Designing a minibinder against a murein L,D-transpeptidase family protein

The target was a protein of the murein L,D-transpeptidase catalytic domain family from Chlorobiaceae, possibly represented here by a single domain. Its binding site combined helices and loops, offering charged, polar and hydrophobic side chains to an 80-residue minibinder.

Target sequence: MKKGIVALLMLFMVLPVTGRSTTMDNTSQNRWISSMMRAIERNNDINPQALRLALQGYWNLYSEGQLRRKDVLTVIDFSKPSDTKRLFIIDVSQGKILQSSLVAHGRNSGGVYATNFSNRPGSYQSSLGFYLTSNTYDGKHGYSLVLKGIDRGINDNAEQRNIVLHGADYVSEQFIRCNGRLGRSLGCPAVPMEERFEVIDKIKDGSCLFIYHDGRDYASRSAVLNPEMASRIAQSDNPA

Starting binder: MKISLLDKPPEEFTAEEAQEVLELARKYGIGPLEGVSAEAVERAYANLRAGRELSEEELQILGAVDELLDRAYREYEAEQ

The site included target Arg107, Tyr124 and much of the stretch from Asp169 to Leu186; residues numbered above 80 always belong to the target, and all others named here to the binder. Every structure and outcome came from computational prediction, and none was measured. Each step altered the parent sequence, the best design so far, and was compared with it.

The first step combined D7M, E56M, L69E and D70E. Asp7 had made a backbone hydrogen bond to target Tyr124, Glu56 and Leu69 had rested against Cys178 and Arg107 respectively, and Asp70 had formed salt bridges with Arg181 and Arg184. The changes were predicted to destabilize the complex severely and were discarded. No reliable pose emerged, so the cause remained unclear.

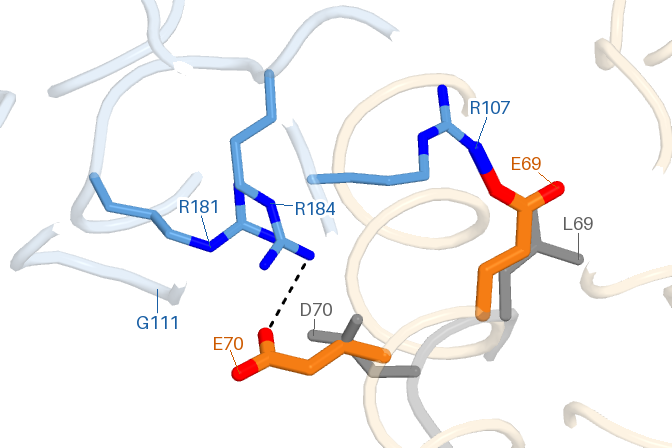
D70E and L69E near target Arg107, Arg181 and Arg184, with old side chains gray, new ones orange and target residues blue. In every panel, a dashed line is a polar contact in that particular model; the text counts only contacts that most of the models share.

Next came Q60R, at a helix 4 glutamine that lay against target Cys178. The modelled interface improved, and the change was kept. Arg60 touched the same cysteine; its longer side chain may have covered it better, although no new partner appeared.

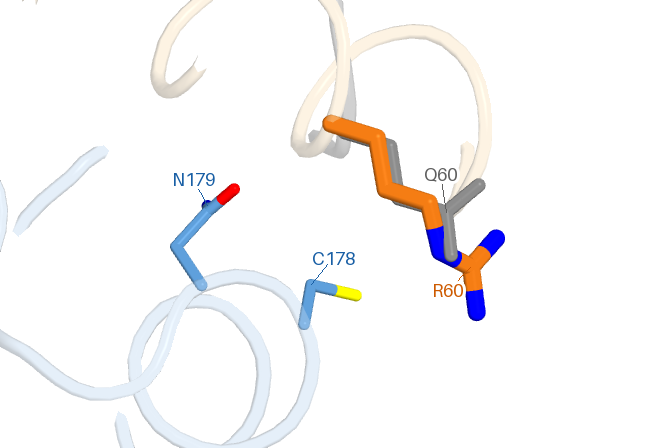
Q60R beside target Cys178 and Asn179.

E23R and E67D followed. Glu23 in helix 2 had no lasting target contact, while Glu67 in helix 4 only grazed Arg181. The modelled interaction got stronger, and both entered the parent sequence. Arg23 stayed out of contact, but Asp67 formed a salt bridge with Arg181. The shorter acid plausibly placed its charge better, though it was not tested alone.

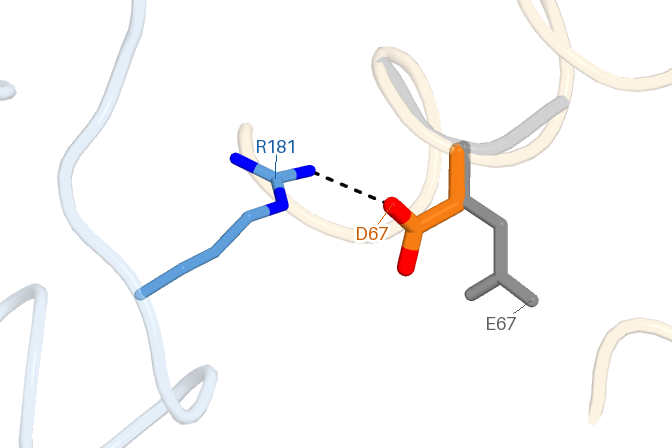
E67D beside target Arg181.

G63T added a side chain in helix 4 where glycine had made a backbone hydrogen bond to target Arg181. The modelled interface deteriorated sharply, and Gly63 stayed. The variant had no dependable pose. Glycine probably allowed the helix to approach the target closely, leaving no room for a branched threonine.

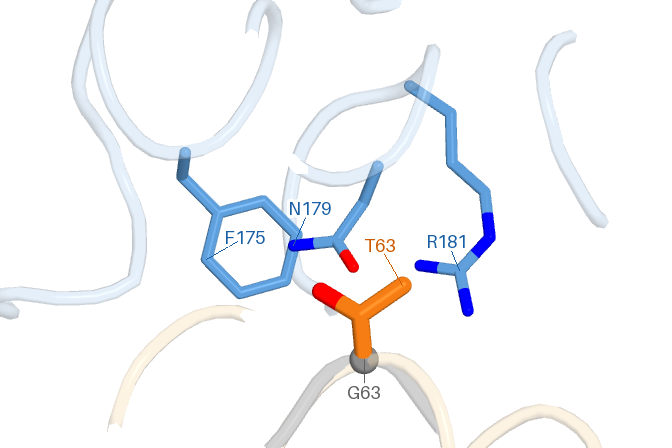
G63T laid onto the parent's pose, near target Phe175, Asn179 and Arg181.

The fifth step paired L48F, at a helix 3 leucine touching target Tyr170, with R60E, at the arginine on Cys178. The modelled interaction got weaker, so neither was retained. Phe48 reached Asp169 as well as Tyr170, and Glu60 still met Cys178. Either the bulkier ring or the reversed charge could have been responsible.

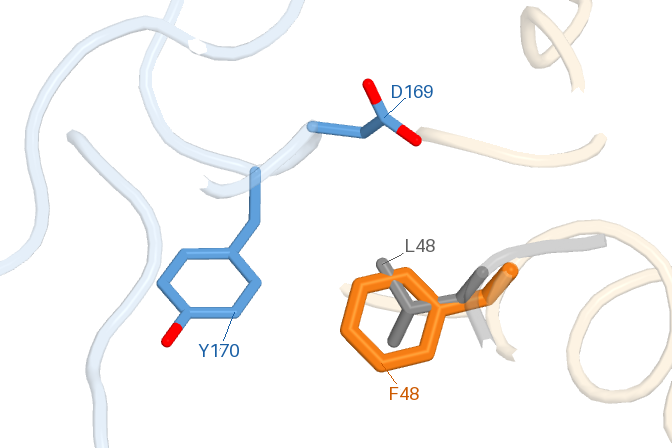
L48F with target Asp169 and Tyr170.

E12N and D66E altered two acids. Glu12, in a loop, had paired with target Lys140, and Asp66, in helix 4, with Arg107, Arg181 and Arg184. The modelled interface was essentially unchanged, and the parent sequence stood. Asn12 lost its partner. Glu66 gave up Arg107 but kept the other salt bridges, packed against those arginines and hydrogen-bonded to the Arg184 backbone. Gains and losses may have cancelled.

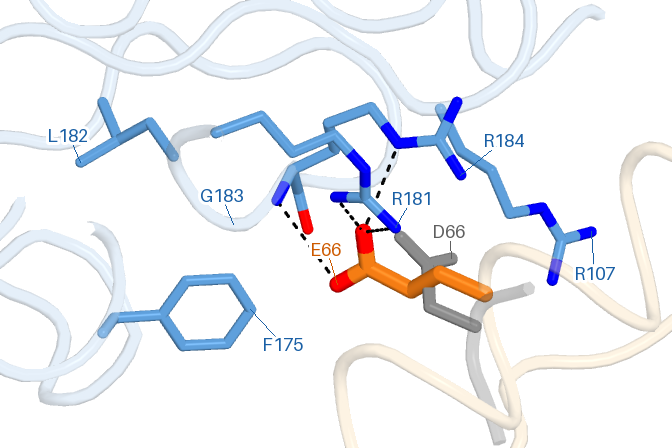
D66E among target Arg107, Arg181 and Arg184.

A64G removed a helix 4 methyl group that brushed target Asn179. Predicted stability hardly moved, and alanine was retained. Gly64 had no steady contact, while Lys8 gained a backbone hydrogen bond to Tyr124. The methyl group apparently contributed little.

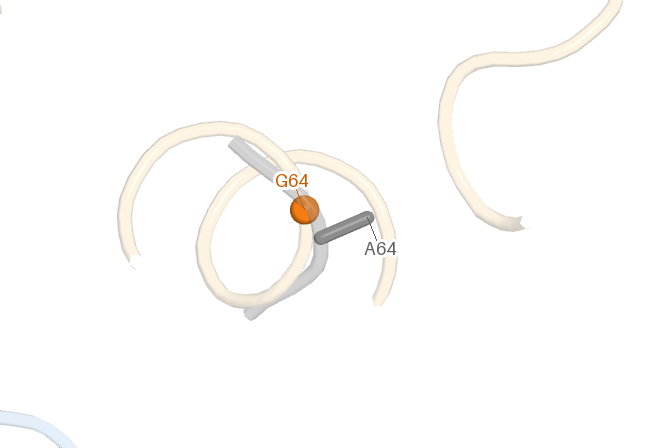
A64G, with no target residue close enough to draw.

L54E replaced a loop leucine resting on target Asp169, while R60Q restored glutamine opposite Cys178. The pair was predicted to destabilize the complex greatly and was dropped. Glu54 only grazed Gln174, and Gln60 made marginal contact with Cys178 and Asn179. Elsewhere, Tyr73 settled against Asn108 and Glu12 lost Lys140. Repulsion between Glu54 and Asp169 probably added to the cost of undoing the earlier gain at position 60.

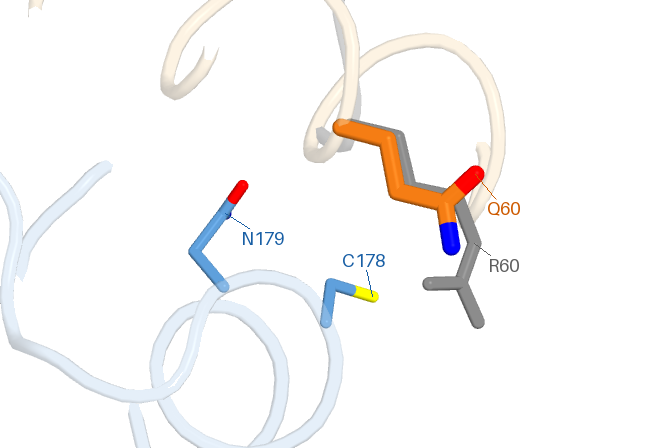
R60Q near target Cys178 and Asn179.

The ninth step brought R26K, at a helix 2 residue without steady target contact, and E53K, at a loop residue that lightly touched Asp169. The modelled interface improved, and both were carried forward. Lys26 remained uninvolved, Lys53 skimmed Asp169 and Gln174, and Leu54 gained a backbone hydrogen bond to Asp169. Removing a negative charge near the target's aspartate may have let the loop settle, though the changes were not separated.

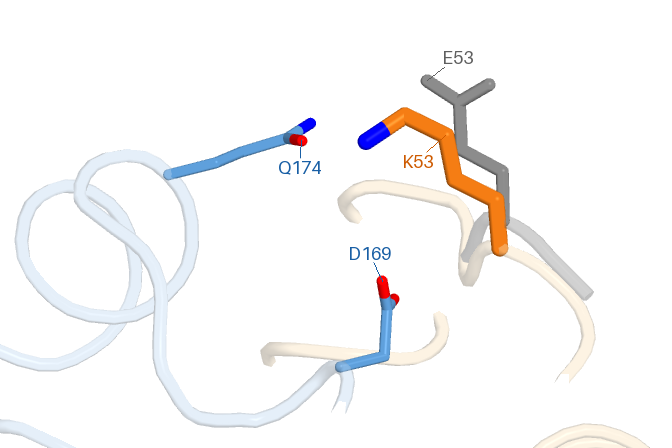
E53K near target Asp169 and Gln174.

E34D shortened a loop acid that had no regular target partner. The modelled interaction stayed about as strong, and the change was not adopted. Asp34 also lacked a partner, as expected for a conservative change outside the interface.

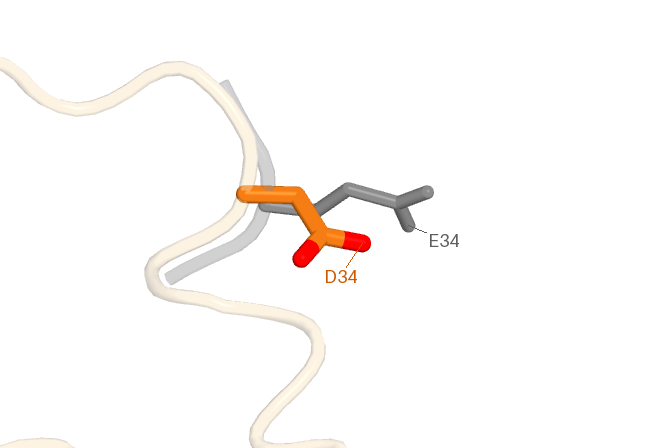
E34D, with no target residue near enough to show.

R52F and G63E came together. Loop residue Arg52 had just reached target Asp169, and Gly63 had made its backbone hydrogen bond to Arg181. The modelled interface deteriorated drastically, and both were rejected. No trustworthy pose was found. As with threonine, crowding at position 63 was the likely cause, even with an acid near an arginine, but R52F may have contributed.

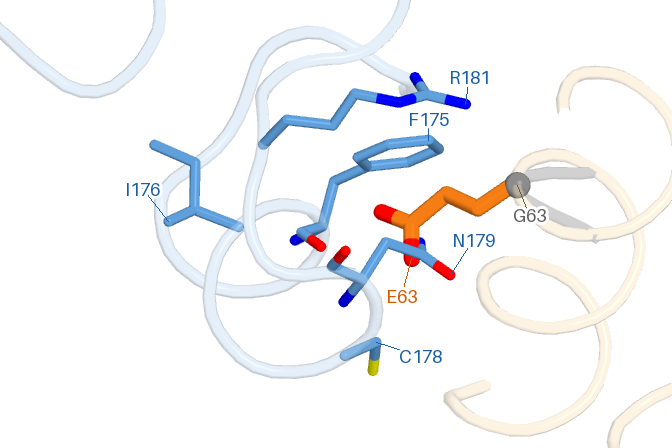
G63E laid onto the parent's pose, near target Phe175, Cys178, Asn179 and Arg181.

The twelfth step combined G51K and L59Q. Gly51, in a loop, had grazed target Met193; Leu59, in helix 4, had packed against Gln174 and Phe175, with a backbone hydrogen bond to Asn179. The modelled interaction got much weaker, leaving the parent sequence in place. Lys51 reached His141, Gly142 and Met193. Gln59 kept the leucine's contacts and added hydrogen bonds to Asp169 and the Phe175 backbone, but Gly63 lost its bond to Arg181. A polar amide may have suited the aromatic patch poorly, or the lysine may have displaced the binder. Extra contacts did not guarantee a better design.

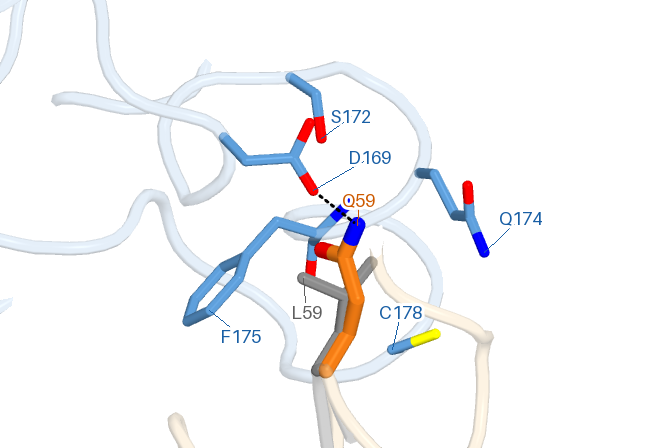
L59Q among target Asp169, Gln174 and Phe175.

L68V and Y76R changed two helix 4 residues, neither in steady contact with the target. They were predicted to stabilize the complex and were kept. The new side chains also stayed clear, but Leu6 and Lys8 gained backbone hydrogen bonds to Arg107 and Tyr124 respectively, and Asp70 packed against Arg184. The effect was presumably indirect, perhaps a shift in the binder's own packing.

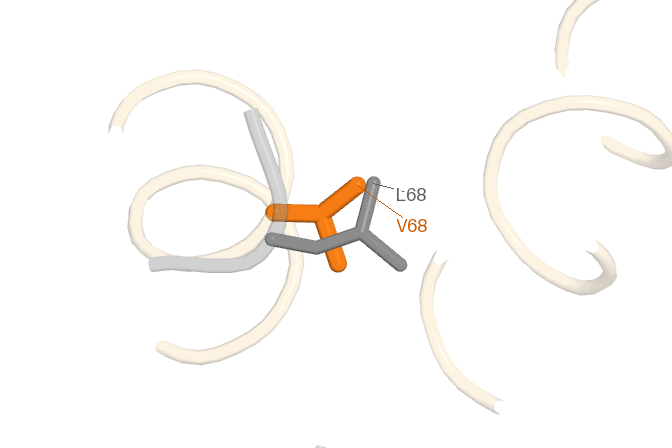
L68V, with no target residue within drawing range.

The next step introduced I3D, S4R, D66E and Y73Q. Ile3 and Ser4 in helix 1 had no stable target contacts, Asp66 had packed on Arg181 and paired with both Arg181 and Arg184, and Tyr73 had lain against Asn108. The modelled interaction got stronger, and all four joined the parent sequence. Asp3 and Arg4 stayed out of contact, Gln73 only brushed Asn108, and Asp70 lost its packing on Arg184. Glu66 kept the salt bridges, packed against both arginines and again hydrogen-bonded to the Arg184 backbone. Its extra reach may have helped, but the sixth step had shown no net gain with it, and neither step isolated it.

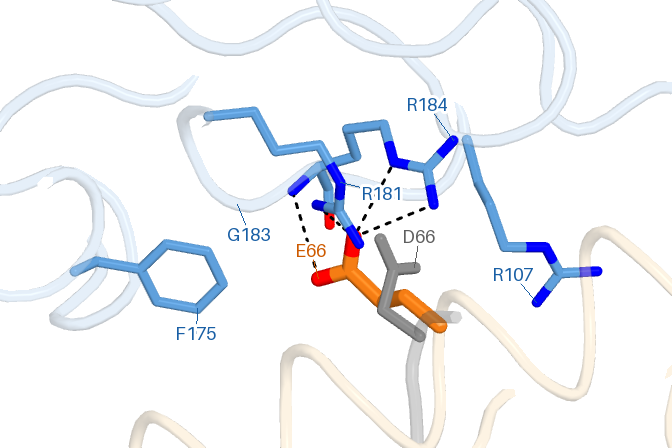
D66E with target Arg107, Arg181 and Arg184.

L69F and D70E enlarged neighbours in helix 4, where Leu69 rested on target Arg107 and Asp70 formed a salt bridge with Arg184. The modelled interface deteriorated, and the pair was set aside. Phe69 still lay against Arg107, but Glu70 scarcely reached Arg184. The lost salt bridge was a plausible cause, suggesting that length mattered as well as charge, although the phenylalanine could have shared the blame.

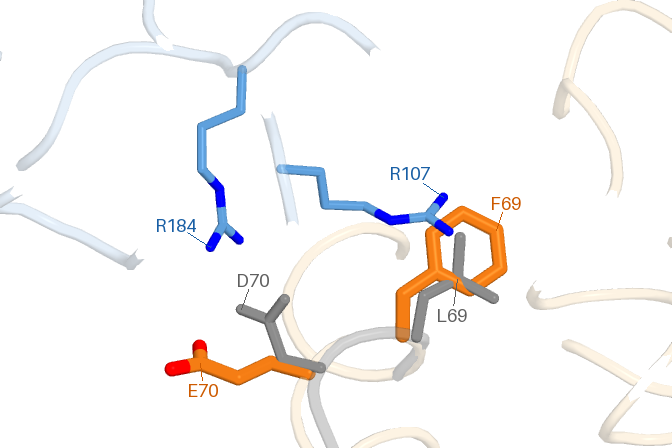
D70E and L69F beside target Arg107 and Arg184.

L62I reshaped a helix 4 residue that lightly touched target Tyr170 and Phe175. The modelled interaction was much the same, and leucine stayed. Ile62 packed against Phe175, so either hydrophobic shape seemed acceptable.

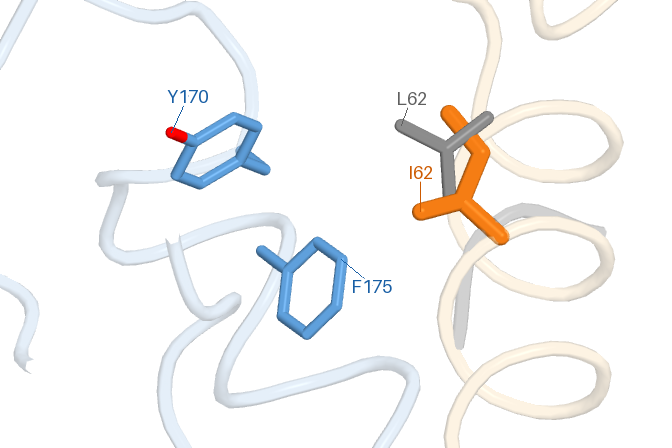
L62I near target Tyr170 and Phe175.

D7E lengthened the helix 1 acid that made a backbone hydrogen bond to target Tyr124. Predicted stability held level, and the change was not taken up. Glu7 preserved that bond, which probably depended little on side-chain length, while Leu6 lost its bond to Arg107.

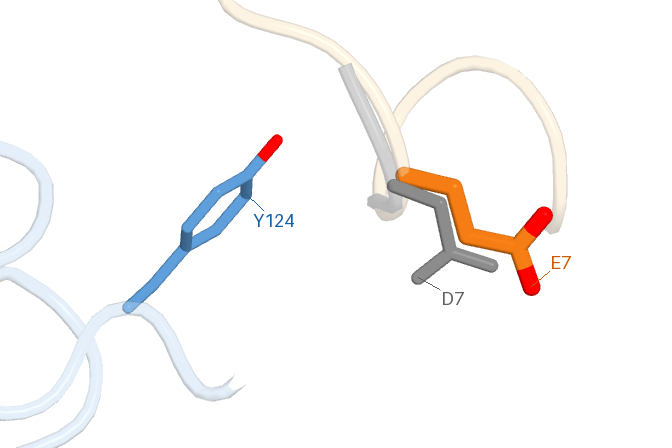
D7E beside target Tyr124.

The best design was therefore the one from the fourteenth step, whose predicted interface was confident and far better than the starting one. It carried I3D, S4R, E23R, R26K, E53K, Q60R, D66E, E67D, L68V, Y73Q and Y76R.

Final binder: MKDRLLDKPPEEFTAEEAQEVLRLAKKYGIGPLEGVSAEAVERAYANLRAGRKLSEEELRILGAVEDVLDRAQREREAEQ

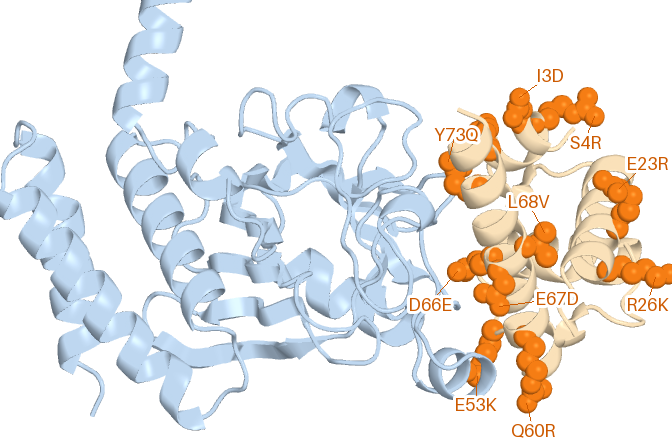
The final complex, with the target pale blue, the binder pale orange and side chains that differ from the start as orange spheres.

For this target, the predictions favored an interface built around binder helix 4. Acids faced the target's arginines: Glu66 at Arg181 and Arg184, Asp67 at Arg181 and Asp70 at Arg184. The preferred design had glycine at 63, arginine at 60 against Cys178, and leucine at 59 against Gln174 and Phe175. Leu48, Leu54 and Leu69 covered target Tyr170, Asp169 and Arg107 respectively, while backbone hydrogen bonds from residues 6 to 8 and packing by Pro9 and Pro10 on Leu186 held the binder's N-terminal region. The clearest thing to avoid was a side chain at 63. With less certainty, because the changes came in groups, the predictions also disfavored acids at 53 and 54 near target Asp169, a polar residue at 59 and a longer acid at 70.